Editing a helical minibinder against a CRP/FNR family regulator

An aspartate, set among the mostly nonpolar side chains of a long target helix, marked the spot where the helices of an 83-residue minibinder converged. The target was a bacterial anaerobic regulatory protein of the CRP/FNR family of transcriptional regulators.

Target sequence: MAARKLSPKTRSNTTGVPSKRSFSGILPNLPIQFSESLLANAKPQSLAEREVLFEAGDVADGCYRLEQGLLKVSIASPQGDERILTILGPGSIVGELAIIDGLPRSATVVAIRDCKLSYMGREAFVSCLREYPEIYSDLVSTLVSRLREADNAMAAASFLSVKARVARALLELAEHLGRETESGRIVILHKIRQSDIAAMAGVARENVSRTLTELKGRGLIG

Starting binder: ERERYERLGYSQEIADRVAELAKSGVSTDDILELLTAIARLRRAIIANIASGDGDSEFEEITETLRRELLEKIKKIEEKAKKQ

A model of the two together, with the target as the first chain:
Amino acid sequence: MAARKLSPKTRSNTTGVPSKRSFSGILPNLPIQFSESLLANAKPQSLAEREVLFEAGDVADGCYRLEQGLLKVSIASPQGDERILTILGPGSIVGELAIIDGLPRSATVVAIRDCKLSYMGREAFVSCLREYPEIYSDLVSTLVSRLREADNAMAAASFLSVKARVARALLELAEHLGRETESGRIVILHKIRQSDIAAMAGVARENVSRTLTELKGRGLIG
Amino acid sequence: ERERYERLGYSQEIADRVAELAKSGVSTDDILELLTAIARLRRAIIANIASGDGDSEFEEITETLRRELLEKIKKIEEKAKKQ
């Protein structure tokens, strides 16, 4: 709960459990034939913690669904600093942008935890979409959600103070990885490094440490 | 730039309008055009973030793609109303 109080955006009608968490990573209620076709053409793959799935600029020939674990999606600044665009949990599709527009990978994807993935080749992915047009709305909604996340990240760099950017990163973590407790608090079930929070916020790590200490002192986080 | 700040409302508007189009039974070709346009806009935004600063060329490209996406949505909405 405390992390959400610092969001600069108005989130009317949002009460404790972000609806975008289930939306951003999962294609719910898929037709059985679509799920079976997708799984029949998918290849299982494992990825160890800190291992790179692919890098920005790589030639793409397929995309992935994250079955277990956590991934971070990042880019590098011209100075080489990491900027995290998003963190993906189980059920998320990753690498879809390059398949949709035919261009190289737009970002680097790295495992935060050990991961299990399903790999889908370009032709298999496109064929499944054509066979099950009812999935387009879910895919469109996912892409638009990621578009909003990218827009928000760009706006935050222009308009938000360092403290506000850190708070926004915490709220994003709560939205994507959080679970609401019986007391109404949001608990993030995975350990997240301060360096990753810094990369999400686009600030130096010491600013994250300072901000977290300040928020703890005010009772807004635990 | 403060003009970028105003664009936050456009992303939510885009989301709402595209979701409504998907419910209306728009053709597969039109949906694929929308997906491609959304992907290109997102890629432009990512490139803008990677540049780290208000590079006016990246911002102008992003705005052009945003306007083109909105026009494409409008045209498809008009086709859907006639059907």

That aspartate was the target's Asp151. The binder's helix 2 ran along the target from Tyr136 to Met154 and also reached a neighbouring patch around Leu97 and Asp101. Helix 1 lay alongside it, and helix 3 supplied Arg66, which formed a salt bridge with Asp151. The structures were computed rather than measured, as was each verdict on whether binding rose, fell or held. Every mutant was made from the current lead, meaning the best design up to that point, and compared with it.

1. R43P, in helix 2, reduced predicted binding. The binder's Arg43 had formed a salt bridge with the target's Asp101, donated a hydrogen bond to the backbone of Pro104, and rested against Leu97, Leu103 and Ser106. The proline mutant could not be placed reliably on the target, so it offered no new contacts to inspect. Proline has no charge or hydrogen bond donor and tends to break a helix. Either the lost interactions or a distorted backbone could have been responsible. The starting design remained the current lead.

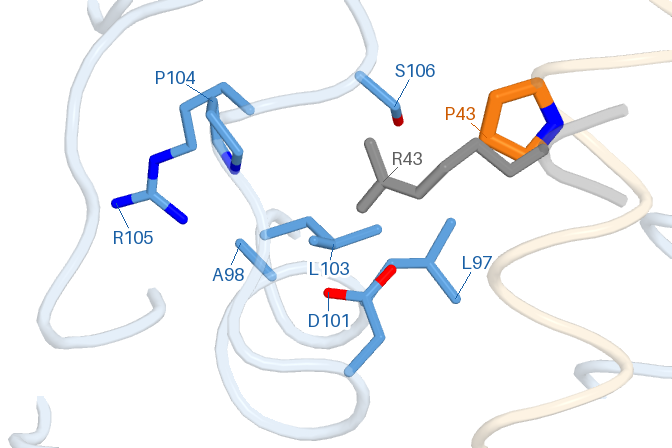
R43P beside the target's Leu97, Asp101 and Pro104, with the old side chain in gray, the new one in orange and target residues in blue. In every panel, a dashed line is a polar contact in that particular model; the text follows the consensus of the predictions, so the two can differ.

2. L8A+A39F gave lower predicted affinity. In the current lead, Leu8 of helix 1 lay against the target's Asp151, Asn152 and Ala155, while Ala39 of helix 2 sat against the target's Leu97 and Asp101. No dependable bound arrangement emerged for this mutant. Shortening the leucine may have removed useful packing, and a phenyl ring may have been too large for the space an alanine had filled, but the two effects could not be separated. Neither edit was kept.

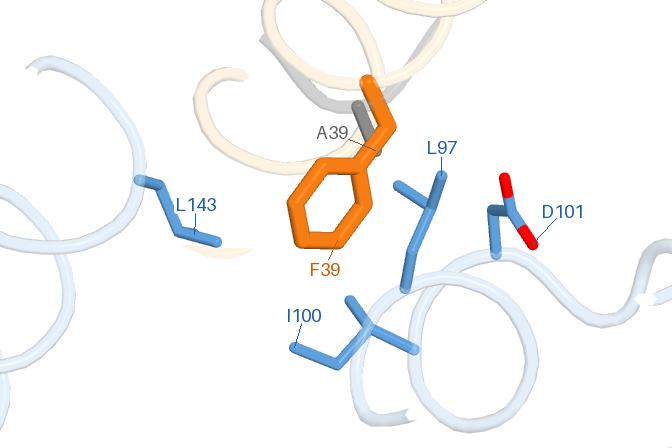
A39F with the target's Leu97, Ile100, Asp101 and Leu143.

3. With R4P+L35F, predicted binding was essentially unchanged. Arg4 in helix 1 had made a hydrogen bond to the target's Ser158, whereas proline found no consistent partner. In helix 2, Phe35 kept the leucine's contacts with the target's Leu139 and Val140 and added Leu143, while the binder's Thr28 lost touch with the target's Tyr136. A gain at one position may have offset a loss at the other, or both edits may have mattered little. The pair was not carried forward.

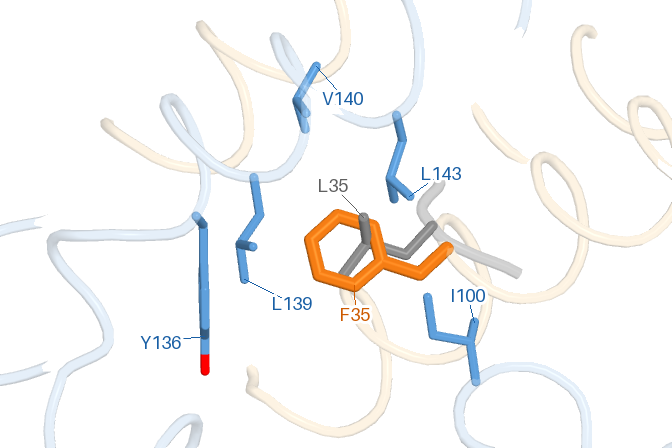
L35F with the target's Leu139, Val140 and Leu143.

4. Q12R, in helix 1, was about level with the current lead by the score. The binder's Gln12 only grazed the target's Arg148, and arginine did the same. A new positive charge near a target arginine might be expected to cost something, but this position was probably too peripheral for that to register. The edit was dropped.

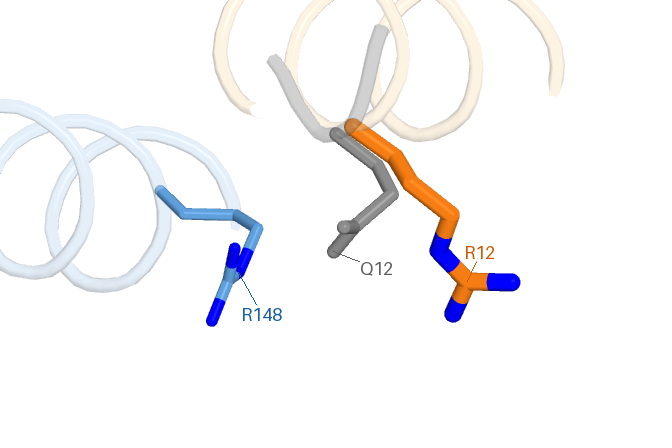
Q12R and the target's Arg148.

5. L41Y+R42Q, at adjacent positions in helix 2, left predicted affinity about where it was. Tyr41 leaned on the target's Leu147 just as leucine had. Gln42 preserved the arginine's packing against the target's Leu97, Arg146 and Leu147, giving up a salt bridge to Glu96 but also removing a positive charge from beside Arg146. The lost attraction and the relieved repulsion may have roughly cancelled. Neither edit was retained.

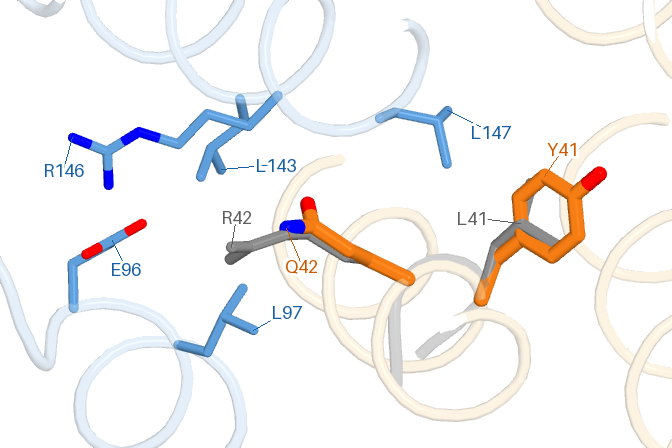
L41Y+R42Q with the target's Glu96, Leu97, Arg146 and Leu147.

6. After S11Q in helix 1, the modelled interface was no better and no worse. The binder's Ser11 had a hydrogen bond to the target's Asp151. Glutamine kept that bond and laid its longer side chain against Arg148 and Asp151, and elsewhere the binder's Ala22 met the target's Tyr136. Either polar residue apparently served here, and the added contact brought no clear benefit. Serine stayed.

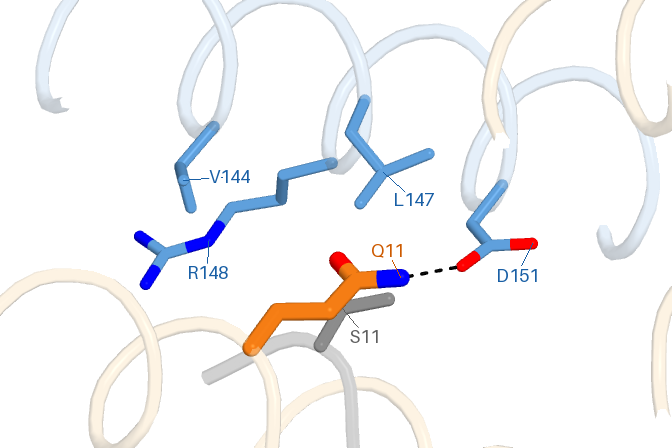
S11Q near the target's Arg148 and Asp151.

7. Predicted binding held steady with I31L, in helix 2. Both isomers rested on the target's Tyr136, which suggested that its ring accepted either shape of aliphatic side chain. New contacts appeared between the binder's Leu35 and the target's Tyr136, and between the binder's Asp53 and the target's Ala157, without altering the verdict. The starting design was still the current lead.

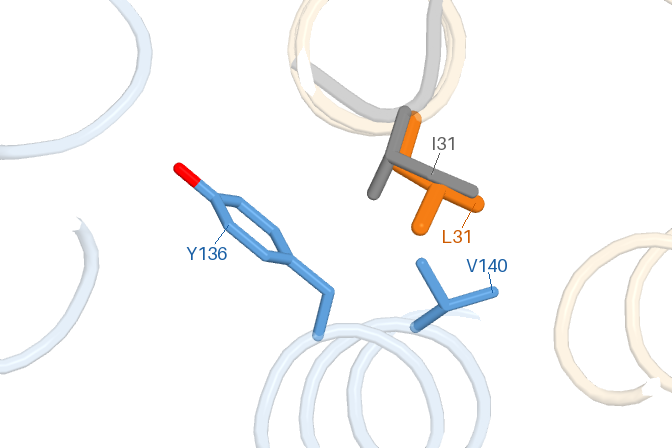
I31L with the target's Tyr136 and Val140.

8. A22I+I38L gave higher predicted affinity. Ile22 in helix 1 touched the target's Ser137, as alanine had. In helix 2, Ile38 had reached only the target's Leu143, whereas Leu38 spread across Val140, Leu143 and Val144. The surroundings shifted too: the binder's Ile14 picked up the target's Leu147, and its Leu35 picked up Ile100. Meanwhile the binder's Ala15 and Val18 came away from the target's Val144 and Val140, respectively, and its Arg42 lost the salt bridge to Glu96. Leucine branches farther from the backbone than isoleucine and plausibly fitted this nonpolar face better, although neither edit was tested alone. Both were kept in the new current lead.

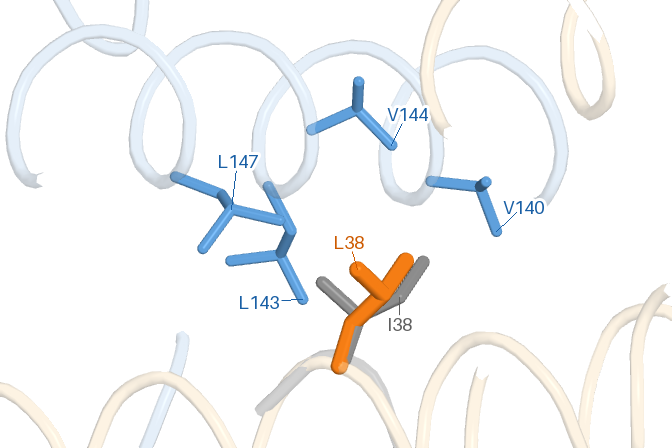
I38L with the target's Val140, Leu143, Val144 and Leu147.

9. With E1M+R42Y, the modelled interface improved. At the binder's N terminus, methionine lay against the target's Phe159, as glutamate had. In helix 2, Tyr42 retained the arginine's contacts with the target's Leu97 and Arg146 and extended to Ala150. Nearby, the binder's Ile45 gained the target's Leu147, its Ile49 exchanged Leu85 for Ala150, and its Arg43 lost a packing contact with Asp101. Methionine is a more natural neighbour for a phenyl ring than a carboxylate is, and tyrosine offered a broad, uncharged surface next to the target's Arg146. Charge removal alone was a doubtful explanation, since the earlier mutant containing R42Q had brought no gain. The credit belonged to the pair, and both edits entered the current lead.

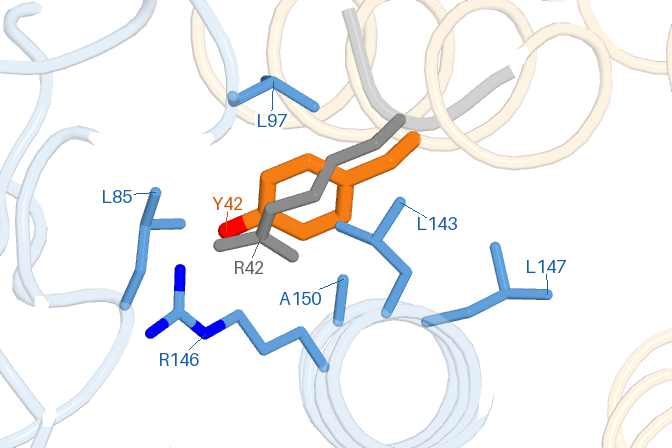
R42Y among the target's Leu97, Arg146 and Ala150.

10. R4Y, in helix 1, was superior by the score. The binder's Arg4 had hydrogen bonded to the target's Ser158 and touched Ser158 and Phe159. Tyrosine instead settled against the target's Ala155, Ala156 and Leu160 and formed a hydrogen bond with Arg168. Around it, the binder's Met1, Glu3 and Arg7 gained contacts with the target's Leu160, Phe159 and Ala155, respectively. The binder's Tyr5 left Phe159, and its Ser11 lost both its contact with Arg148 and its hydrogen bond to Asp151. The likely advantage was that tyrosine could cover a nonpolar patch with its ring while offering a hydroxyl to a positively charged target residue. This mutant became the current lead.

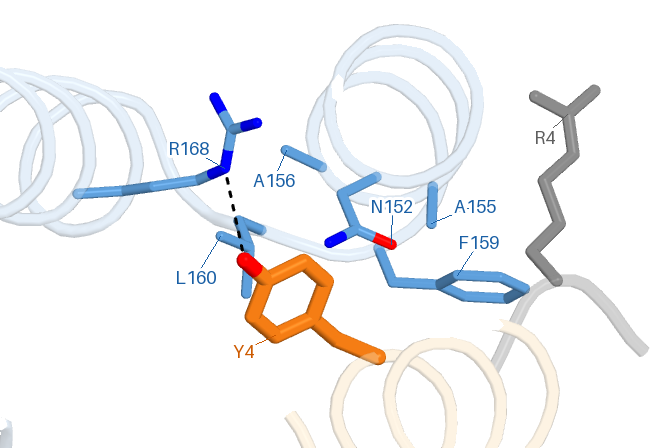
R4Y, with the old binder laid onto the new pose, beside the target's Ala155, Ala156, Phe159, Leu160 and Arg168.

11. L35K, in helix 2, made no appreciable difference to predicted binding. The binder's Leu35 had been nestled among the target's Ile100, Tyr136, Leu139 and Val140. Lysine kept Ile100 and Tyr136 and added a hydrogen bond to the backbone of Ile100, while the binder's Tyr42 lost contact with the target's Leu143. A charge was probably tolerated in this greasy spot because lysine's hydrocarbon stem could still pack while its amine found a polar partner. The edit was not adopted.

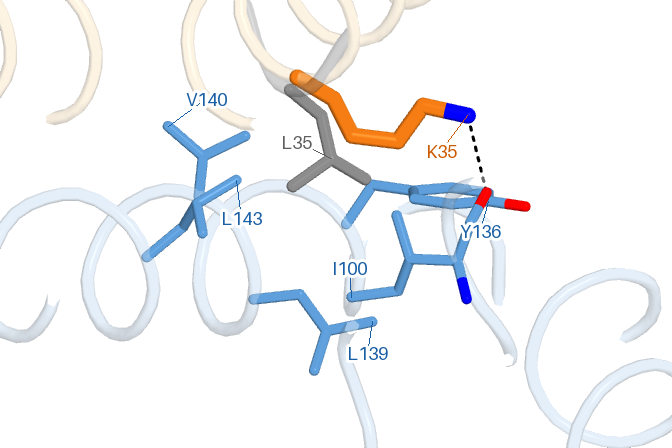
L35K with the target's Ile100, Tyr136, Leu139 and Val140.

12. L35F, this time alone, improved predicted binding. Phenylalanine kept the leucine's contacts with the target's Ile100, Leu139 and Val140, gave up Tyr136, and reached Leu97 and Leu143. The larger ring seemed to fill the space between the target's long helix and its Leu97 patch more fully than leucine or lysine did. The same edit had shown no benefit in mutant 3, but there it came with R4P and lacked the neighbouring Leu38 and Tyr42, and either difference could have mattered. Phe35 was carried forward.

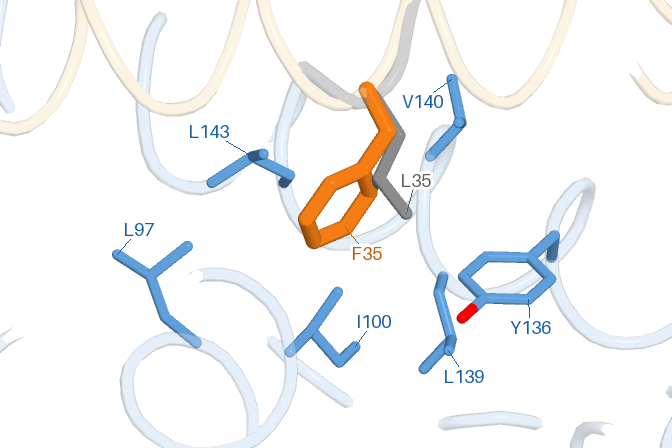
L35F among the target's Leu97, Ile100, Leu139, Val140 and Leu143.

13. With Y4I in helix 1, the modelled interface deteriorated. In the current lead, Tyr4 touched the target's Ala155, Ala156, Phe159 and Leu160 and hydrogen bonded to Arg168. Isoleucine held on to only Ala155 and Phe159. The binder's Met1 also lost the target's Leu160, and its Arg7 lost Ala155 and a salt bridge with Asp151. A hydrogen bond from the binder's Ser11 to Asp151 and a contact from its Ile49 to Ala150 did not compensate. Being hydrophobic was apparently not enough to match tyrosine, whose reach, hydroxyl or both seemed to count. Tyr4 stayed.

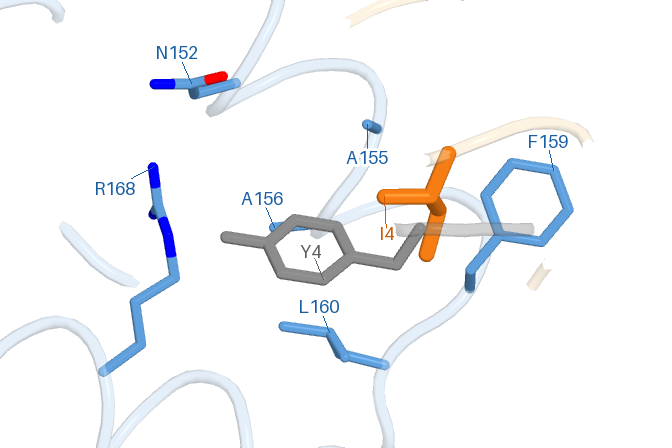
Y4I with the target's Ala155, Phe159, Leu160 and Arg168.

14. I49Y, near the end of helix 2, had about the same predicted affinity as the current lead. The binder's Ile49 lay against the target's Ile75 and Met154. Tyrosine kept both, added Arg83, Leu85 and Ala153, and made a hydrogen bond to Arg83 through its backbone. Elsewhere, the binder's Tyr4 gained packing against the target's Arg168, and its Ile45 lost Met154. The contacts did not explain why the wider footprint earned nothing. Isoleucine was retained.

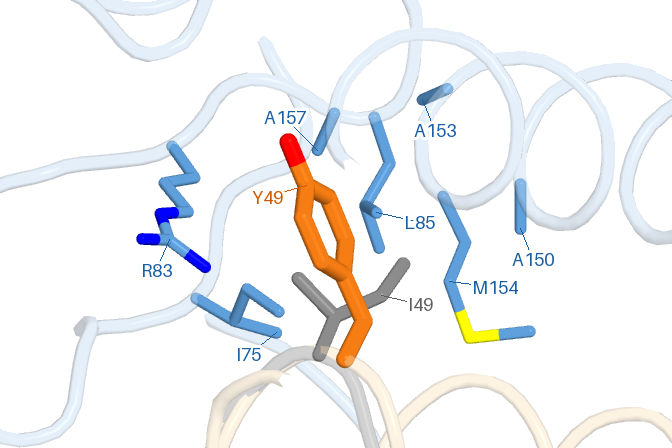
I49Y with the target's Ile75, Arg83, Leu85 and Met154.

15. S11Q+L38D was far inferior by the score. In helix 1, Ser11 had touched the target's Arg148 and Asp151 and hydrogen bonded to Asn152, whereas Gln11 touched and hydrogen bonded to Asp151 alone. In helix 2, Asp38 remained against the target's Leu143 but lost the leucine's contact with Val144. The aspartate was the likelier cause, because pressing a carboxylate onto a nonpolar surface strips away its water without supplying a partner. S11Q had also been harmless in mutant 6, though on a different background, so a contribution from it could not be excluded. Both edits were discarded.

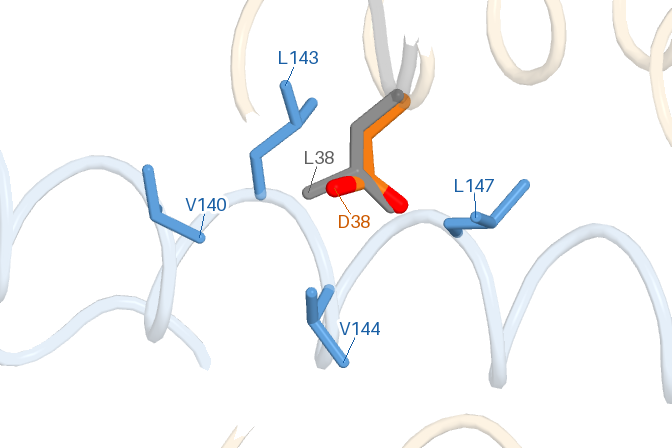
L38D with the target's Val140, Leu143, Val144 and Leu147.

The best design overall was mutant 12, which carried E1M+R4Y+A22I+L35F+I38L+R42Y. Its predicted binding was greatly improved over the start, and its interface was modelled with confidence.

Final binder: MREYYERLGYSQEIADRVAELIKSGVSTDDILELFTALARLYRAIIANIASGDGDSEFEEITETLRRELLEKIKKIEEKAKKQ

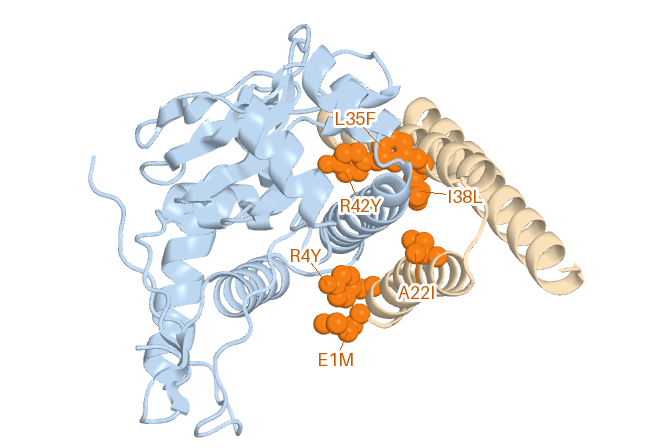
The whole final complex, with the target in pale blue, the binder in pale orange and the side chains that differ from the start as orange spheres.

Against this target, the predictions favored a hydrophobic stripe along the binder's helix 2. Phenylalanine at position 35 bridged the target's Leu97 and Ile100 to Leu139, Val140 and Leu143. Leucine at 38 covered the target's Leu143 and Val144, and tyrosine at 42 lay against Leu97, Arg146 and Ala150. Those two arrived with the binder's Ile22 and Met1, respectively, so their support came only as pairs. Aliphatic residues at binder positions 31, 41, 45, 46 and 49 completed the stripe. On helix 1, the predictions preferred tyrosine at position 4, with its ring on the target's Ala155 to Leu160 patch and a hydrogen bond to Arg168.

The favored design also met the target's aspartates with arginines, pairing the binder's Arg43 with Asp101 and its Arg7 and Arg66 with Asp151. The single edits tried at binder positions 11, 12, 31 and 49 made little predicted difference, even when they added contacts. The predictions argued against proline at 43 and against trading Tyr4 for isoleucine. On the less direct evidence of paired edits, they also disfavored shrinking Leu8 while enlarging Ala39 and, most strongly, placing a negative charge at 38 against the target's nonpolar helix face.